# Designing a minibinder against D-lyxose ketol-isomerase

The target is D-lyxose ketol-isomerase.

Target sequence: MKRSEINKAITEAVNFFNRYSFKLPGFSHWTPIDWESKGSDYDEIRENGLGWDVTDFGSGQFSKKGLLLFTLRNGSQDEDRTSKSYAEKIMVVKEEQVTPYHYHWKKTEDIINRGGGELAIRLYMSDEHDKFSDKSFSASSDGRQIMCDPGELIVLSPGESITLTPKLYHSFWALKGSGDVLVGEVSESNDDSRDNRFYDEGPRFSEVDEDEPKKYLLVNEYK

Starting binder sequence: MFKGLTNREVIRKFLKLFDEYERAETNLDKRRIITRMMELVGRVEAESEDKNSELYKAARAYYKLKKRYGVSNIDLDVYREGKRIFEKAYREER

This is the structural model for those sequences.
């Protein structure tokens, strides 16, 4: 991705969050220069991967295959430290902007439509070979168990949610014509650099062409 | 874990990925392989029954290495250090 694309995507996301009155913590606007004055008192942000995460999954086409998210809170992955057991993220999911099929090794998460358009999510259980299973399965949605066929398309309207358990493949996007979606995630604490299994090969973090100065640091750019 | 594989066989999967990394011709391919390595790290940590095994220790050591230098870092020195971690684990695994 180009740095100019990342800077633009974050600026647009801030405006989108403001339209829904979703307030971000102060560190969301810190520039690289601001970070130079931030000492060890802010190590939770660095160590737990809080902040901006923008990826095209190596596609070169962020608007078709990409994701912007902000991690509000997360726990430590260091077994020697006591920390929070949960994480919260907020995303802007654009119309037809696909997050590719992946599952998580250990985290359980709720994906929540917080506003805007309609969120499409397609689900498969994984099989013993990390392929799509052809077996039906159940999922929890808003306090009810629902039965899903392999490759079931779930559409979440604003306020609706679904629980994604470990080894459940999911891909999601905003439905064409419905508008962009404000998507919340509440989960067990994790590290996105290692808790993902992608169905198709591709990088989790994009290579960045520094065509203009950084306005923000990404979670994978802290020192 | 890993569908009937021994810890040594899993360590060999990491070593094969390091060999693929060395042969990779593009930065995109190197980043794809790093993502596969980190995927295996996550699986070892989630599914390991023995946290004292050389496999588990190596996975944790590699995770800490990648966190220190950046998880998307493709530097040759980081690659070489990662490979040494798993080579040692292969020799020491019972």
């Amino acid at each position: 991705m180009k740095r100019s694309e990342i800077n633009k995507a974050i600026t647009e996301a801030v405006n989108f969050f403001n339209r829904y009155s979703f307030k971000l913590p102060g560190f969301s606007h810190w520039t690289p220069i601001d970070w130079e004055s931030k000492g060890s008192d802010y190590d939770e942000i660095r160590e737990n991967g809080l902040g901006w995460d923008v990826t095209d999954f190596g596609s070169g086409q962020f608007s078709k295959k990409g994701l912007l998210l902000f991690t509000l809170r997360n726990g430590s992955q260091d077994e020697d430290r006591t920390s929070k057991s949960y994480a919260e993220k907020i995303m802007v999911v654009k119309e037809e902007q696909v997050t590719p099929y992946h599952y998580h090794w250990k985290k359980t998460e709720d994906i929540i439509n917080r506003g805007g358009g309609e969120l499409a999510i397609r689900l498969y259980m994984s099989d013993e070979h990390d392929k799509f299973s052809d077996k039906s399965f159940s999922a929890s949605s808003d306090g009810r168990q629902i039965m899903c066929d392999p490759g079931e398309l779930i559409v979440l309207s604003p306020g609706e949610s679904i629980t994604l358990t470990p080894k459940l493949y999911h891909s999601f996007w905003a439905l064409k014509g419905s508008g962009d979606v404000l998507v919340g995630e509440v989960s067990e604490s994790n590290d996105d650099s290692r808790d993902n299994r992608f169905y198709d090969e591709g990088p989790r973090f994009s290579e960045v062409d520094e065509d203009e100065p950084k306005k923000y640091l990404l979670v994978n750019e802290y020192k | 874990m890993f569908k009937g594989l021994t810890n040594r066989e899993v360590i060999r999967k990491f070593l094969k990925l390091f060999d693929e990394y060395e042969r990779a011709e593009t930065n995109l391919d190197k980043r794809r392989i790093i993502t596969r390595m980190m995927e295996l790290v996550g699986r070892v940590e989630a599914e390991s029954e023995d946290k004292n095994s050389e496999l588990y220790k190596a996975a944790r050591a590699y995770y800490k290495l990648k966190k220190r230098y950046g998880v998307s870092n493709i530097d040759l020195d980081v690659y070489r250090e990662g490979k040494r971690i798993f080579e040692k684990a292969y020799r020491e695994e019972r």

All structures and outcomes here are computed predictions, and none has been tested experimentally.

## The end of helix 2 and the binder's loops

Round 1 makes the replacement A46S in the binder's helix 2, and the design ranks far worse. Ala46 rests against the target's Lys106, but with serine the binder has no reliably predicted position on the target. The site may not accommodate a hydroxyl, or serine may weaken the helix; there are no dependable new contacts to settle the question. The starting sequence remains the working design.

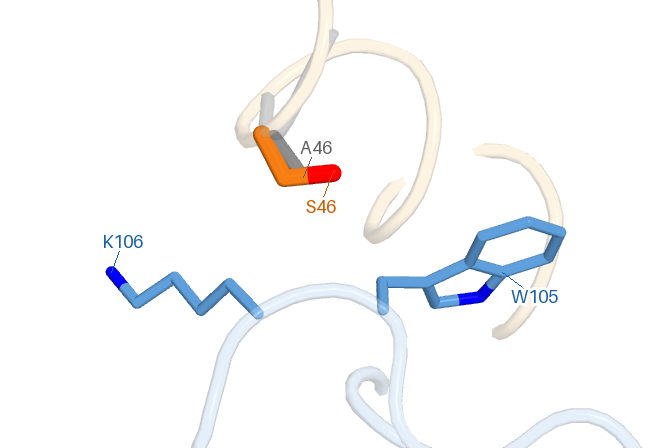
A46S near the target's Trp105 and Lys106, with the variant laid onto the earlier pose, the old side chain in gray, the new one in orange and target residues in blue. Dashes in these pictures mark polar contacts in a single prediction; the text counts only contacts that most of the models share.

In round 2, the loop replacement D75E is predicted to be neutral. Neither acid makes lasting contact with the target, so an extra methylene presumably matters little. Elsewhere, the binder's Tyr63 gains a hydrogen bond to the target's Arg194, without evident benefit. Asp75 stays.

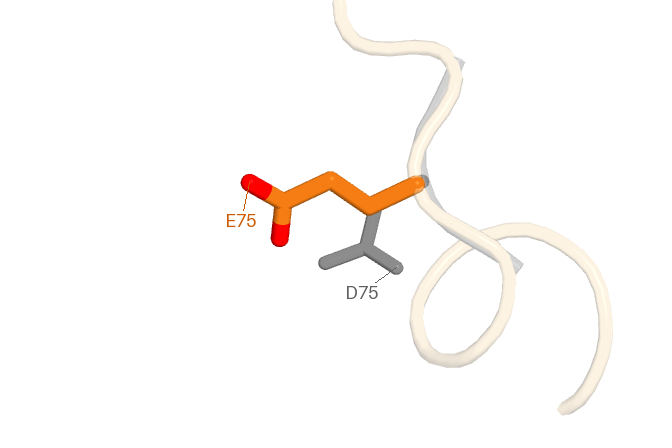
D75E, with no target residue near enough to be drawn.

Round 3 tries K3G, in the loop at the binder's N-terminus, and the result ranks far better. Lys3 only grazes the target's Glu128, and glycine has no persistent contact. The hydrogen bond from the binder's Tyr63 to Arg194 appears again, but it also accompanied the neutral round 2, so the contacts do not explain this large gain. K3G enters the working design.

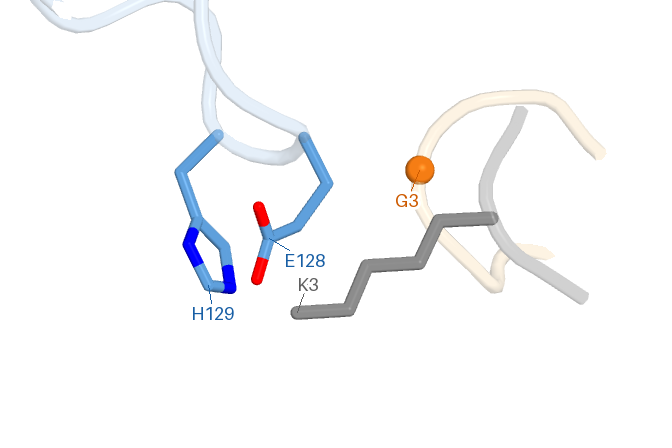
K3G near the target's Glu128 and His129.

## Helix 2 beside the target's Glu207 and Arg194

Round 4 introduces R31L in helix 2, a replacement predicted to be beneficial. Arg31 both lies against the target's Glu207 and forms a salt bridge with it. Leucine keeps only the packing, and the binder's Lys67 also loses a hydrogen bond to the backbone of the target's Glu47. The salt bridge is evidently dispensable, perhaps because ordering and desolvating a long charged side chain costs more than the pairing returns. Leu31 is carried forward.

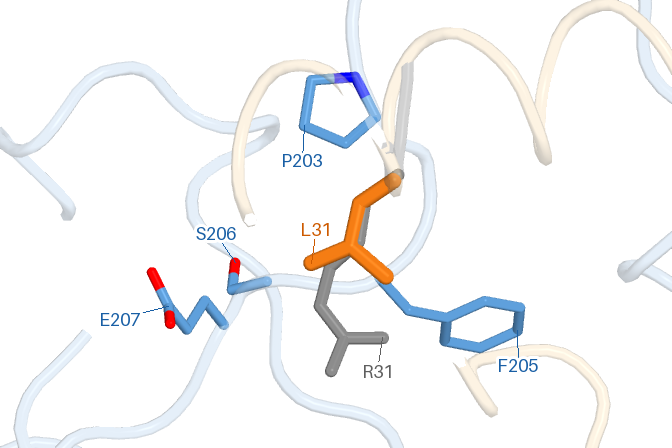
R31L beside the target's Pro203, Phe205, Ser206 and Glu207.

With E45D, further along helix 2, round 5 ranks better. Glu45 forms salt bridges with the target's Lys106 and Arg194 and packs against that lysine, but it also approaches the target's negatively charged Glu79. The shorter aspartate gives up the packing, keeps the bridges and avoids Glu79, so relief of repulsion is a plausible explanation. Elsewhere, the binder's Thr35 comes to rest on the target's Phe198, and its Arg60 is no longer close to the like-charged Arg194. The working design now carries K3G, R31L and E45D.

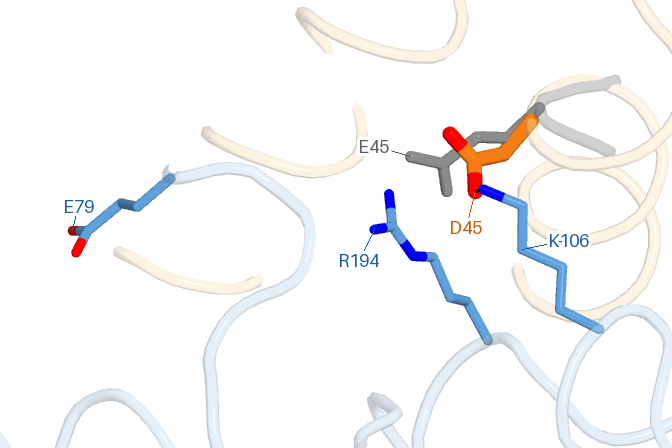
E45D among the target's Glu79, Lys106 and Arg194.

## Helix 3 and the patch around the target's Trp105

Round 6 places R60Y in helix 3 and leaves the ranking essentially unchanged. Neither side chain holds a contact with the target, which suggests that this position now lies outside the interface. Small packing gains at the binder's Arg32 and Asp45 come with the loss of the contact between Thr35 and the target's Phe198. Arg60 is retained.

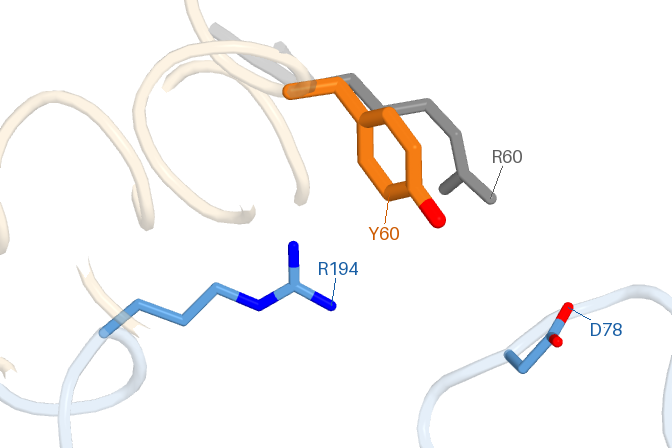
R60Y with the target's Asp78 and Arg194.

The replacement in round 7, R43Y in helix 2, is predicted to be neutral. Arg43 leans on the target's Trp105 and pairs with Asp130, while sitting near the positive Lys167. Tyrosine preserves the tryptophan contact and removes both the attraction and the repulsion, which may roughly cancel. New contacts from the binder's Met1 to Asp130, and from its Phe2 to Trp105 and Arg197, bring no net gain. The working design keeps Arg43.

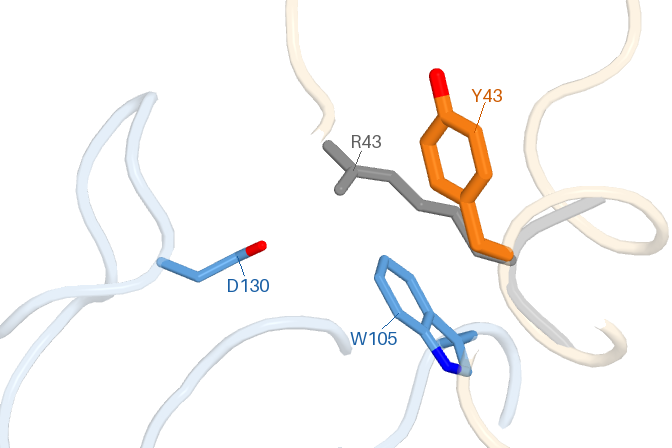
R43Y beside the target's Trp105 and Asp130.

## Helix 2 along the target's Arg197 to Glu207 stretch

Round 8 tests L28I, near the start of helix 2, and the design ranks about the same. Leu28 packs against the target's Pro203, whereas isoleucine, which branches closer to the backbone, only brushes Pro203 and Glu207. A new salt bridge between the binder's Arg32 and the target's Glu201 may offset the looser fit. The replacement is not adopted.

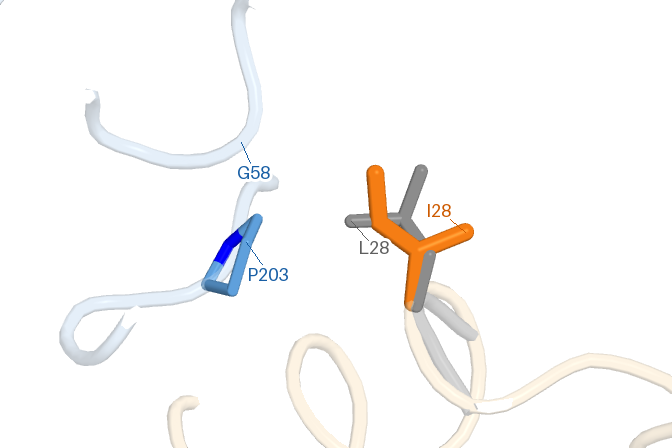
L28I near the target's Gly58 and Pro203.

Next door, N27F in round 9 is predicted to be deleterious. Asn27 packs against the target's Glu207 and hydrogen-bonds to it. Phenylalanine can still pack there, but its ring offers the carboxylate no hydrogen bond donor, which probably contributes to the decline. The binder's Leu31 gains contact with Pro203, while its Thr35 and Ser72 lose their contacts with the target's Phe198 and Asn220, respectively. Asn27 remains.

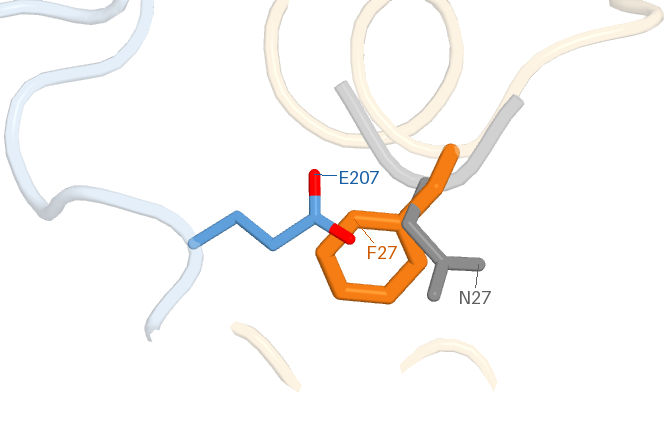
N27F against the target's Glu207.

Round 10 brings R36L, in the middle of helix 2, with a neutral predicted effect. Arg36 packs and forms a salt bridge with the target's Glu201 and hydrogen-bonds to the backbone of Phe198, but lies near the like-charged Arg197. Leucine retains just the packing on Glu201, and the binder's Arg32 takes over the salt bridge. That substitution of partners, together with less repulsion, could explain the tolerance. Arg36 is kept.

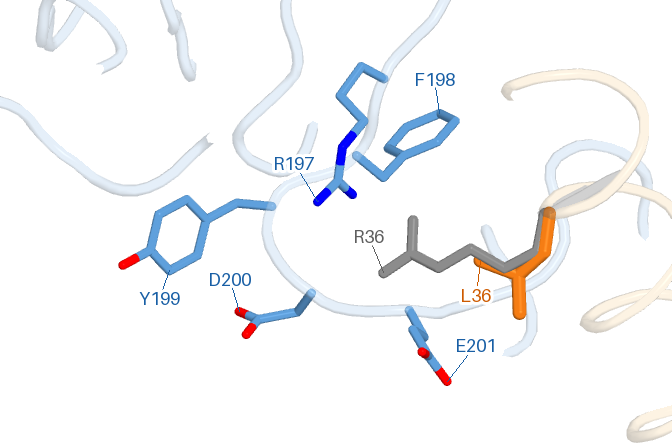
R36L alongside the target's Arg197 through Glu201.

In round 11, L31D ranks worse than the working design. Leucine's packing on the target's Glu207 gives way to contact with Ser206 and a hydrogen bond to the Glu207 backbone, and the binder's Thr35 slips off Phe198. The new bond apparently does not pay for placing a negative charge near a glutamate, and aspartate is also a poorer helix former. Leu31 stays in place.

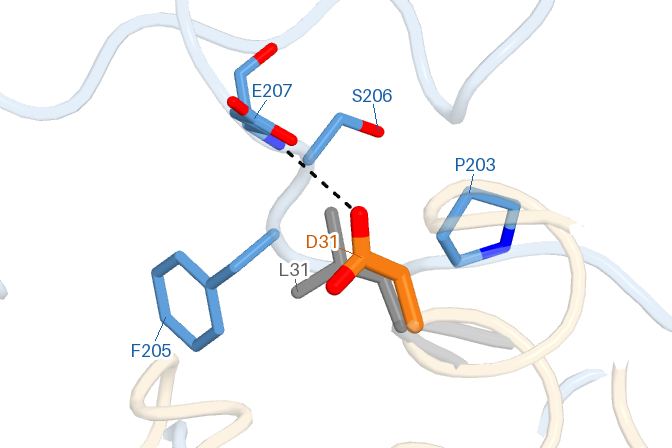
L31D facing the target's Pro203, Phe205, Ser206 and Glu207.

## The acidic residues at the end of helix 2

Round 12 reverses a charge with D45K, and the design ranks worse. Aspartate pairs with the target's Lys106 and Arg194; lysine instead brings a positive charge near them, although it packs on Arg194 and forms a salt bridge with Glu79. The binder's Arg60 gains a bridge to the target's Asp80, while its Ala46 loses contact with Lys106. Together with round 5, this suggests that position 45 does best by complementing the basic pair. Asp45 is retained.

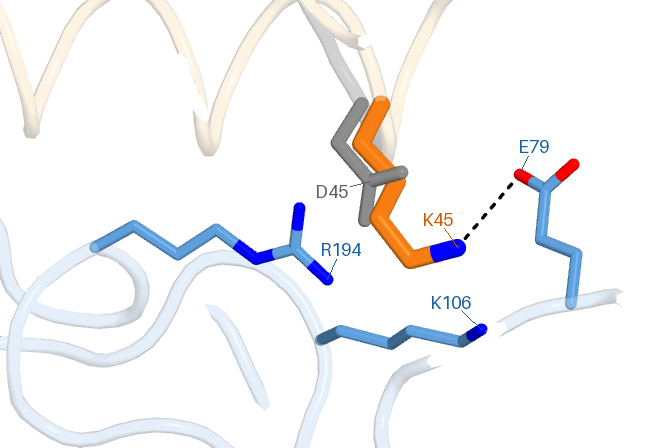
D45K among the target's Glu79, Lys106 and Arg194.

E47S, the replacement in round 13, is predicted to be deleterious. The binder's Glu47 reaches the target's Lys167 to form a salt bridge, while the short, uncharged serine makes no sustained contact. Losing this ion pair is the simplest explanation, and the working design keeps its glutamate.

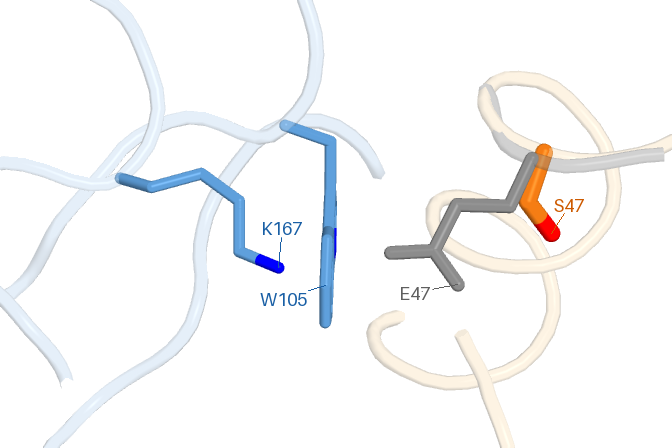
E47S near the target's Trp105 and Lys167.

## Helix 2 opposite the target's Pro203 and Arg197

Round 14 tries L31A and ranks about level with the working design. Where leucine contacts the target's Glu207, alanine contacts Pro203. Bulk therefore seems unnecessary: what leucine and alanine share, unlike arginine and aspartate, is an uncharged, nonpolar side chain. Leu31 is kept.

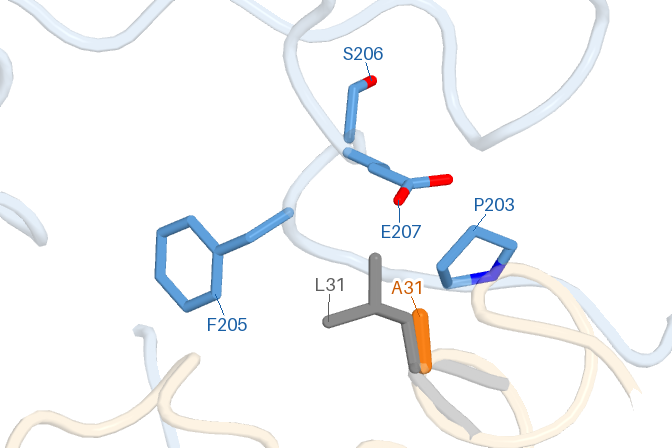
L31A beside the target's Pro203, Phe205, Ser206 and Glu207.

In round 15, E39Y in the middle of helix 2 ranks far worse. Glu39 packs and forms a salt bridge with the target's Arg197, hydrogen-bonds to the backbone of Phe198, and uses its own backbone to bond with Trp105. Tyrosine lies against Asn196, Arg197, Phe198 and Glu201 and hydrogen-bonds to the backbones of Phe198 and Gly202, but loses the salt bridge and the bond to Trp105. The binder's Asn27 and Leu28 also let go of Glu207 and Pro203. The bulky ring may displace the helix as well as remove a useful charge, so broader local contact need not mean a better interface. Glu39 stays.

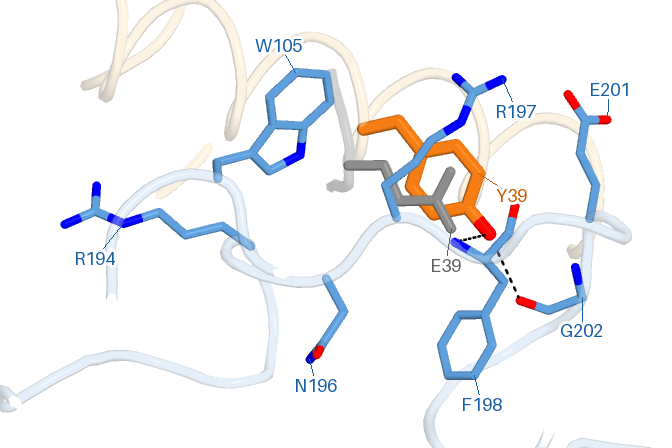
E39Y surrounded by the target's Trp105, Asn196, Arg197, Phe198, Glu201 and Gly202.

## What the target wants from a binder

The best design carries K3G, R31L and E45D. It ranks far better than the start, and its interface is predicted with confidence.

Final binder sequence: MFGGLTNREVIRKFLKLFDEYERAETNLDKLRIITRMMELVGRVDAESEDKNSELYKAARAYYKLKKRYGVSNIDLDVYREGKRIFEKAYREER

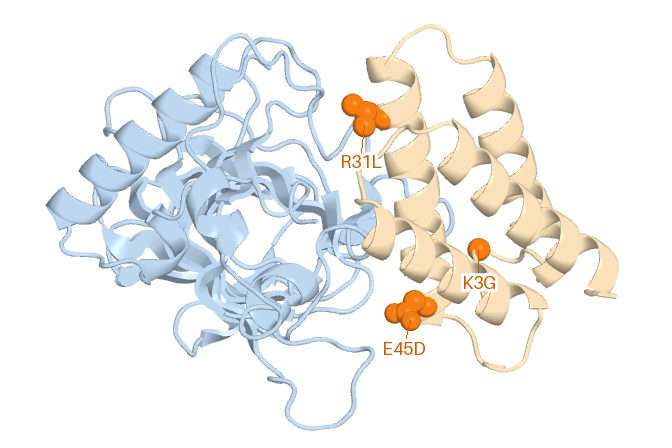
The final complex, with the target in pale blue, the binder in pale orange and the side chains that differ from the start as orange spheres.

The predictions favor a binder whose helix 2 presents acids to the target's basic residues: Glu39 to Arg197, the short Asp45 to Lys106 and Arg194, and Glu47 to Lys167. They also favor a small alanine at binder position 46 against Trp105 and Lys106, a hydrogen-bonding asparagine at 27 for Glu207, and a nonpolar leucine or alanine at 31. Glycine is preferred to lysine at 3, for reasons the contacts leave open.

The binder's Thr35, Met38, Val41, Tyr63, Lys67, Val71 and Ser72 also contact the target in the model, but their requirements are untested. Positions 28, 36, 43, 60 and 75 tolerate the replacements tried. The predictions argue against aromatic rings at 27 and 39, serine at 46 or 47, a charge at 31, and a positive charge at 45.